# Substitutions in an antibody Fv against a HicA family toxin

The target was a type II toxin-antitoxin system HicA family toxin from Chloroflexota.

Target sequence: MPRRYRPREVIRVLESMGWLQVRQESSHVTLQLPDGRNPVTVSLSRREVPPGTLSRIIRQAGLTSREFHRQALEIL

Starting Fv, numbered sequentially along each chain: VH: QVQLQQWGAGLLKPSETLSLTCAVYGGSLKDHFLSWIRQPPGKGLEWIGEIFEDNDHFYNPSLKSRVTMSVDTSKNQFSLKVSSVTAADTAVYFCARDNTEHGGADVWGKGTTVTVSS VL: QSVLTQPPSASGTPGQRVSISCSGSSSGLGLYGVWWYQQLPGTAPKLLIFNNNKRPSGVPDRFSGSKSGTSASLAISGLRSEDEADYYCAALEADSNTNVFGTGTKVTVL

Structure prediction before any mutation:
Amino acid sequence: MPRRYRPREVIRVLESMGWLQVRQESSHVTLQLPDGRNPVTVSLSRREVPPGTLSRIIRQAGLTSREFHRQALEIL
Amino acid sequence: QVQLQQWGAGLLKPSETLSLTCAVYGGSLKDHFLSWIRQPPGKGLEWIGEIFEDNDHFYNPSLKSRVTMSVDTSKNQFSLKVSSVTAADTAVYFCARDNTEHGGADVWGKGTTVTVSS
Amino acid sequence: QSVLTQPPSASGTPGQRVSISCSGSSSGLGLYGVWWYQQLPGTAPKLLIFNNNKRPSGVPDRFSGSKSGTSASLAISGLRSEDEADYYCAALEADSNTNVFGTGTKVTVL
């Protein structure tokens, strides 16, 4: 997928799938599931989330690439 | 089917730099994390690091100061350098490509034996 | 350094069930999924299990995985001679933002 996402778009997709924002330190927002599993951190400091960083966030979330991008198409 | 082929010098002297290259055939390195893993003789697997096509990378903290990985998208290749080698770096070195759907390394090279002499 | 600890060995006879444990940290297995790899003698590893309990295409259903808390397990049911191999768990580690392999388990078929 050549689509690039803004940090807040990634956050919005994760929130739509049940992730909660639990803290922010400077420009770094940490999200996790209600039971504390699958924490991910999204940096707000860049206009777009780098592709490698996005792939790592998806992996940390325990999602497939297809699941993440399908949800993004539905809500963004 | 996707295959990885790897090459590089197999015999090094202490303090030299280990340099290995891995090429992707029948597929692309684009959109995949590309990793190096090593296995000392008779020992377990040790993850060295991974790199993405945009040069985003993550290295094993115990090796980080000596490791550099790179990607050449035009050649569909990625590389490992380990500086200042010692006998402890003697191992079989594998390259691998992850599966974009689940992040597991499901395509592996056959391994390159690297021996650091005394 | 974070370590995924496995028993060094496990054994069984053909047809039996063998289980391999993987113990990790609260910042690794406590938070993230586990992968399992099989390494046959003289070969590169092969992915058996991803995201705790899912099998890639081509992996027989006699391989299964589970995870609870900071521990994970790989089970091999209907043990066969070709299952004699080394098995490694792997996981993400949040403290270092890296991947970690387990210490490895040699499975012997008696």

All structures here were predicted, and every binding outcome was computed from their interfaces rather than measured.

## 1. VH D56N

VH D56, in CDR-H2, only grazed target G52 and T53. Our calculations indicated that D56N strongly disfavored complex formation, and the starting design remained the template. The variant could not be placed reliably on the target. Asparagine removed a negative charge while keeping nearly the same shape, but the faint original contacts did not explain so large a loss.

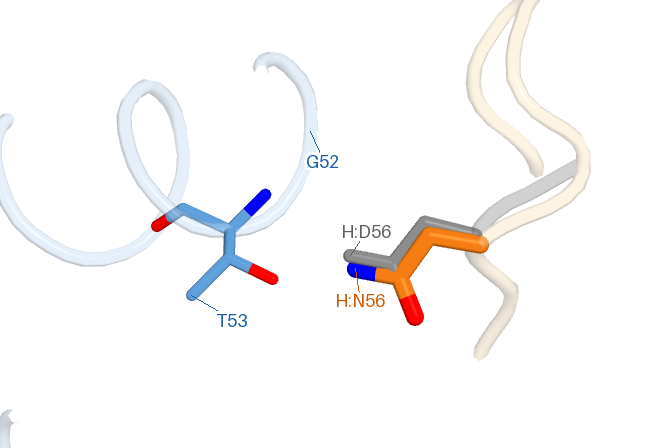
VH D56N beside target G52 and T53, with the old side chain in gray, the new one in orange and target residues in blue. Here and below, any dashes link polar atoms that lie close in one sampled model; the discussion ignores those that don't recur across predictions.

## 2. VH D56S + VL L31W

Serine replaced VH D56, and tryptophan replaced VL L31, a CDR-L1 residue that rested on target P39 and shared a backbone hydrogen bond with target N38. Predicted affinity stayed about level with the template, and neither substitution was kept.

VH S56 remained peripheral, while VL W31 preserved the leucine's contacts and also reached target G36. Backbone bonding may have made VL 31 tolerant of a larger side chain. The charge at VH 56 appeared dispensable here, unless the tryptophan masked its loss.

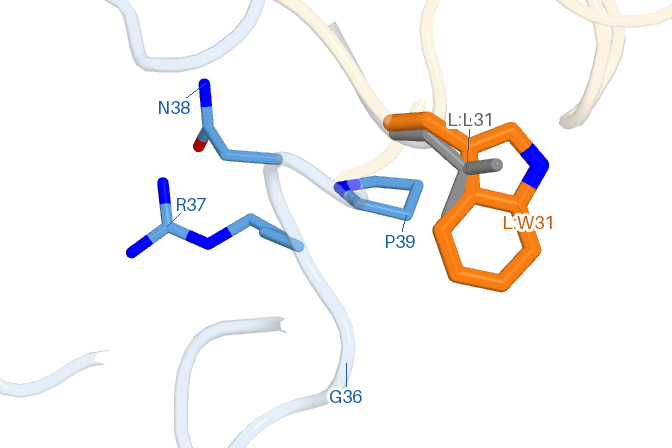
VL L31W with target G36, R37, N38 and P39.

## 3. VH T100G + E101D

In CDR-H3, VH T100 brushed target S65, and VH E101 hydrogen-bonded to the backbone of target R66. Checked in silico, T100G + E101D looked like an upgrade, and the variant became the template.

VH G100 still made little contact. VH D101 lay against target T64 and R66, hydrogen-bonded to the backbone of target S65 and R66, and formed a salt bridge with that arginine. The shorter carboxylate probably suited the start of this target helix, where backbone NH groups tend to be exposed. Glycine may have helped the loop settle, but neither substitution was tested alone.

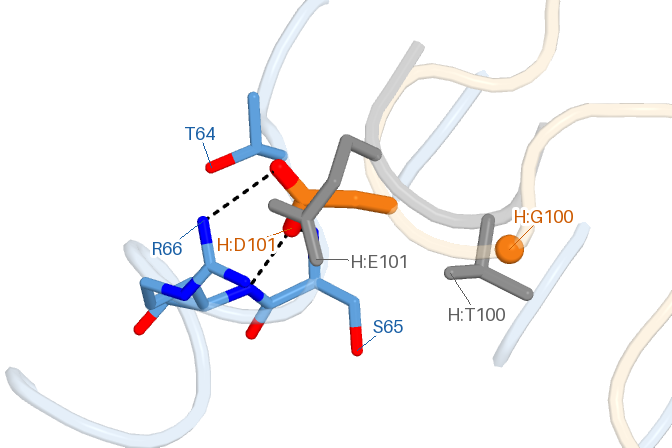
VH T100G + E101D with target T64, S65 and R66.

## 4. VH D31W + H57Y

VH D31, in CDR-H1, just reached target P2, while VH H57, in CDR-H2, had no consistent target contact. The D31W + H57Y form was predicted to grip the target more tightly than the template, and both substitutions were carried forward.

VH W31 packed against target P2 and P51, whereas VH Y57 still found no steady partner. VH F33 lost its contact with target G52, and VH D101 lost its packing and salt bridge with target R66. Aromatic rings pair well with prolines, which could explain the net gain, although an indirect contribution from the tyrosine could not be excluded.

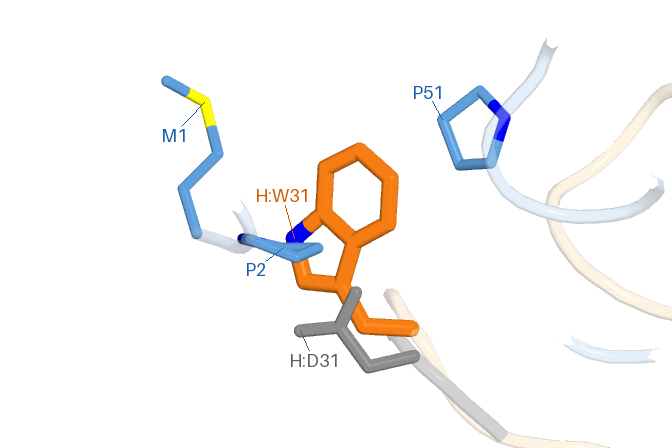
VH D31W with target M1, P2 and P51.

## 5. VL N97Y

VL N97, in CDR-L3, hydrogen-bonded to target R56. The computed effect of N97Y on binding was a large reduction, so the template stood. No dependable bound arrangement emerged. Tyrosine may have been too bulky to fit well where a small amide had met the arginine.

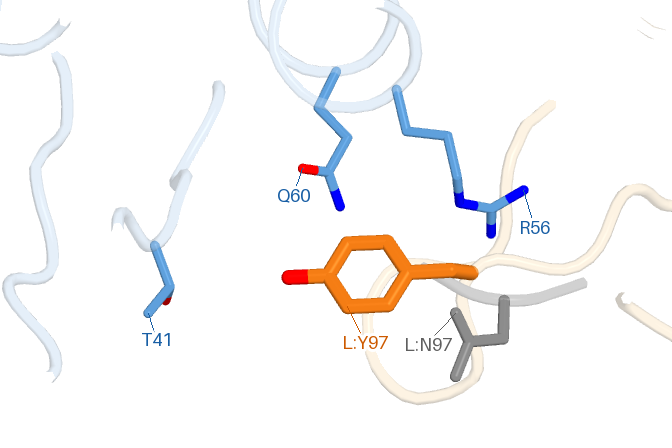
VL N97Y with target T41, R56 and Q60.

## 6. VH D101P

VH D101 sat against target T64 and hydrogen-bonded to the backbone of target S65 and R66, partly through its own backbone. Calculations indicated that D101P heavily disfavored complex formation relative to the template, and it was dropped. The model gave no trustworthy placement. Proline has neither a carboxylate nor a backbone NH and restricts loop shape, so it probably dismantled this hydrogen-bond network.

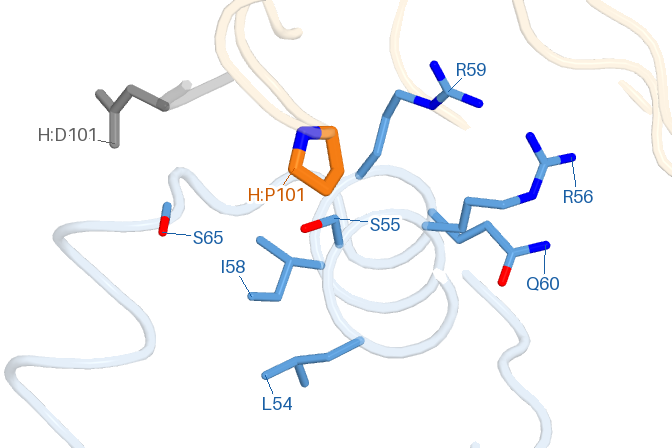
VH D101P with target residues including S55, R56, R59 and S65.

## 7. VH H102N

VH H102, in CDR-H3, lightly touched target R59 and T64. For the H102N variant, predicted affinity fell, and the template was retained.

VH N102 packed against target R59 and hydrogen-bonded to target S65, and VH D56 gained contacts with target G52. However, the backbone-to-backbone bond between VH D101 and target S65 disappeared. That bond, or the loop shape supporting it, may have mattered more than the added contacts.

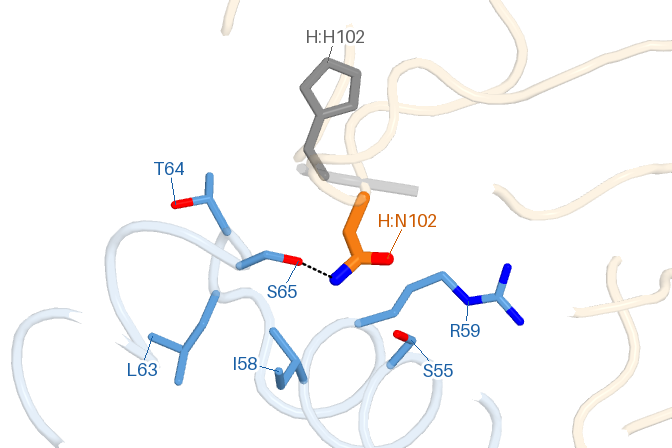
VH H102N with target residues including R59, T64 and S65.

## 8. VL L92Y

VL L92, in CDR-L3, rested on target R59 and Q60. In silico, L92Y looked like a wash against the template and was not adopted. Tyrosine kept the packing with target Q60 but not with R59. Its broader ring may have compensated, suggesting some latitude in side-chain shape here.

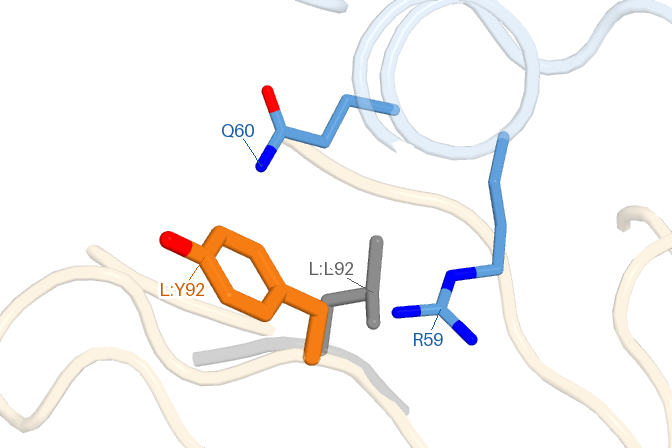
VL L92Y with target R59 and Q60.

## 9. VL N97Y + N99D

In CDR-L3, VL N97 hydrogen-bonded to target R56, and VL N99 skimmed target R59. The N97Y + N99D form was modelled as holding the target far less tightly, leaving the template unchanged.

VL Y97 packed against target R56 and Q60 and bonded to R56 through its own backbone, while VL D99 formed a salt bridge with target R59. VH D56 and G103 also gained contacts. Against this, VH D101 lost its hydrogen bonds to target S65, and VL N51 lost its bond to target G62. Since N97Y had also fared badly alone, the tyrosine plausibly shifted the Fv away from these backbone anchors. The separate effect of N99D remained unknown.

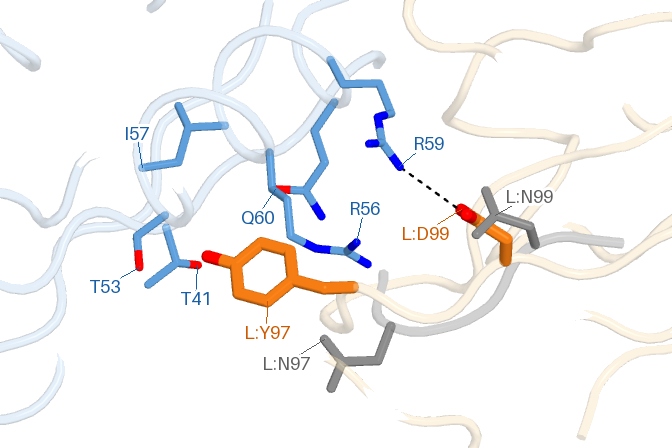
VL N97Y + N99D with target residues including R56, R59 and Q60.

## 10. VH F58A

VH F58, in CDR-H2, lay against target R56. The predicted effect of F58A on binding was an improvement, and this variant became the template.

Alanine hardly reached target R56, but VH E50 now packed against that arginine. VH D56 formed a salt bridge with it and also packed against target G52, while VL N97 lost a hydrogen bond to the arginine. Removing the ring probably let target R56 settle among the acidic CDR-H2 side chains, a case of a smaller residue helping its neighbours make better contacts.

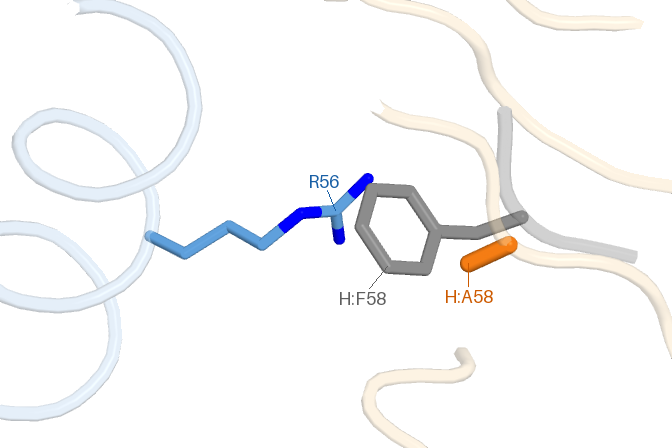
VH F58A with target R56.

## 11. VH F52R + G103S

VH F52, in CDR-H2, covered target P51, G52 and S55, and VH G103, in CDR-H3, grazed target R59. Our calculations indicated that F52R + G103S strongly disfavored complex formation, and the template was kept.

No reliable complex was obtained. Arginine would have replaced a flat packing surface with a positive charge near an arginine-rich target helix, and serine could have crowded CDR-H3. Either or both might have caused the loss.

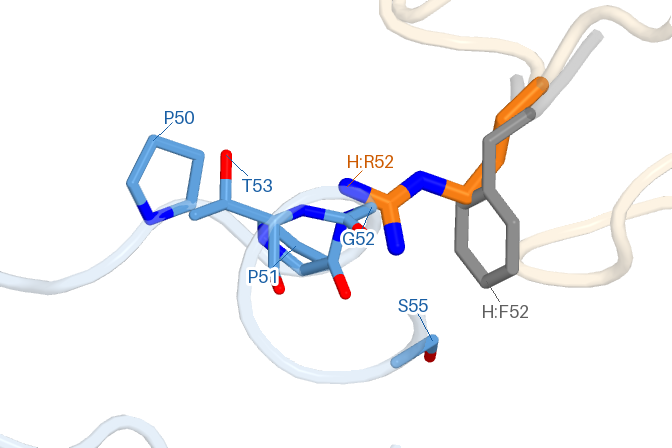
VH F52R with target P50, P51, G52, T53 and S55.

## 12. VH E50N + VL K54H

VH E50, in CDR-H2, packed against target R56 and formed salt bridges with target R56 and R59. VL K54, in CDR-L2, had only glancing contact with target G62 and E67. With E50N + K54H, predicted affinity fell far below the template's, and the pair was discarded.

The binding geometry was left uncertain. Loss of the carboxylate between the target arginines seemed the likelier cause, though no variant isolated it.

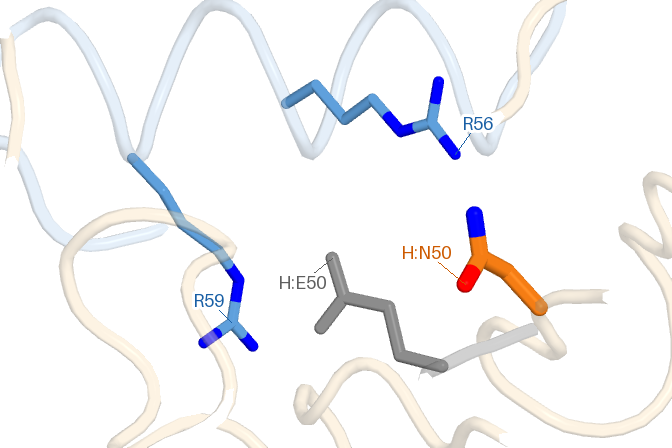
VH E50N with target R56 and R59.

## 13. VL N51D

VL N51, in CDR-L2, sat against target G62 and hydrogen-bonded to its backbone. Checked computationally, N51D looked like a downgrade from the template and was not kept.

Aspartate retained only a faint touch on target G62. VH W31 also lost contact with target M1, and VH G100 lost a hydrogen bond to target S65. The asparagine amide probably donated a hydrogen bond to a backbone carbonyl, which a charged aspartate cannot do.

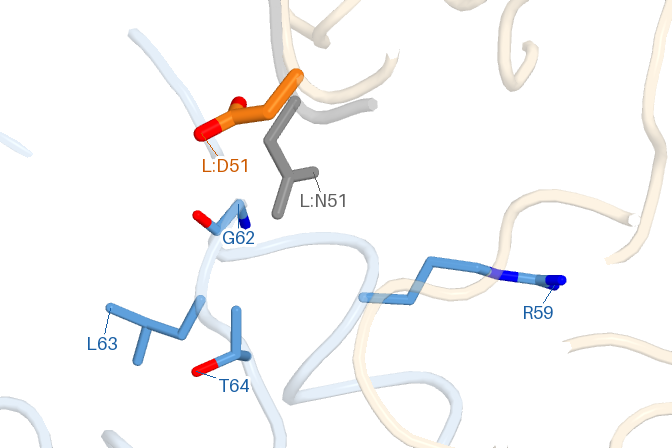
VL N51D with target R59, G62, L63 and T64.

## 14. VH D54F + VL G30W

VH D54, in CDR-H2, hydrogen-bonded to the backbone of target G52, while VL G30, in CDR-L1, brushed target R37. The D54F + G30W form was predicted to grip much less tightly, so the template stood.

The prediction did not settle on a credible complex. Phenylalanine could not supply the aspartate's hydrogen bond, and tryptophan may have strained a loop suited to glycine. Their contributions could not be separated.

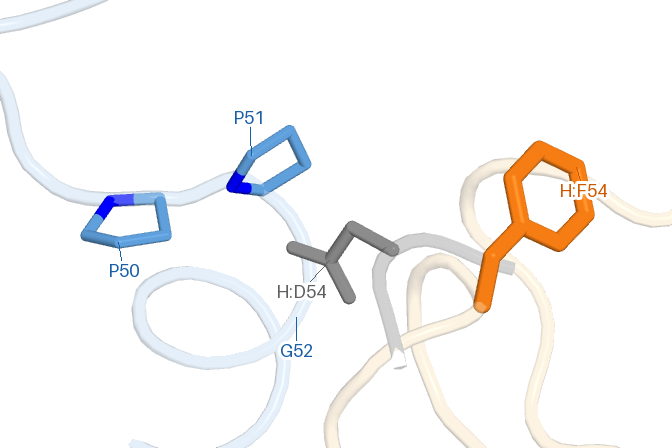
VH D54F with target P50, P51 and G52.

## 15. VH G100N

VH G100 hydrogen-bonded through its backbone to target S65. Judged against the template, the computed effect of G100N on binding was a reduction, and it was not adopted.

VH N100 made a backbone-to-backbone bond with target S65, but packing was lost between VH D101 and target T64, and between VH E50 and target R56. Glycine may have allowed a loop shape less accessible to asparagine or the original threonine.

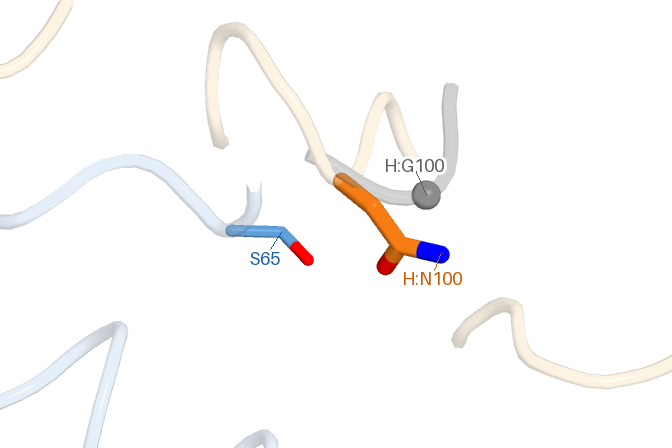
VH G100N with target S65.

## Final design and predicted preferences

The best design was variant 10, carrying VH D31W + H57Y + F58A + T100G + E101D with VL unchanged. It was predicted to bind far better than the start.

Final Fv: VH: QVQLQQWGAGLLKPSETLSLTCAVYGGSLKWHFLSWIRQPPGKGLEWIGEIFEDNDYAYNPSLKSRVTMSVDTSKNQFSLKVSSVTAADTAVYFCARDNGDHGGADVWGKGTTVTVSS VL: QSVLTQPPSASGTPGQRVSISCSGSSSGLGLYGVWWYQQLPGTAPKLLIFNNNKRPSGVPDRFSGSKSGTSASLAISGLRSEDEADYYCAALEADSNTNVFGTGTKVTVL

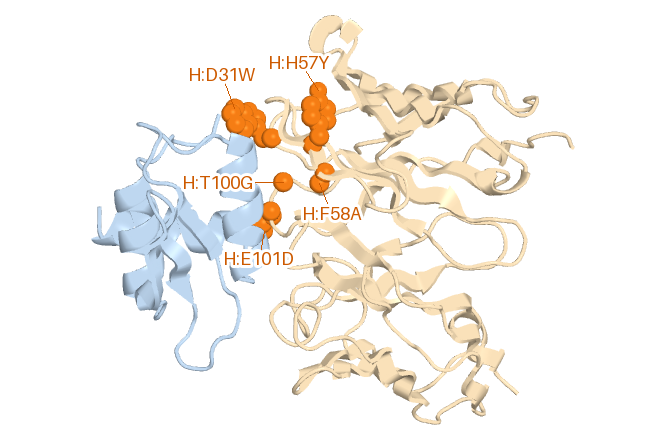
The final complex, with the target in pale blue, the binder in pale orange and side chains that differ from the start as orange spheres.

The predictions favored an acidic, uncrowded site for target R56 and R59. VH E50 paired with both arginines, and VH D56 joined in on target R56 once VH 58 was small. VH F33, VL W35 and VL L92 packed around this helix, with tyrosine tolerated at VL 92. Target prolines were met by aromatic or aliphatic side chains: VH W31 and F52 at the target P2 and P51 patch, and VL L31 and Y32 at target P39.

The predictions also favored short polar residues that bonded to the target backbone: aspartate at VH 101 beside glycine at VH 100, aspartate at VH 54 and asparagine at VL 51. Support for VH W31, E50, F52 and D54 came only from contacts and paired substitutions, so it was less certain.

The single changes to avoid, by these calculations, were tyrosine at VL 97, proline at VH 101, aspartate at VL 51, and asparagine at VH 56, 100 or 102. Extra contacts did not improve predicted binding when they came at the cost of the hydrogen bonding between VH D101 and the backbone of target S65.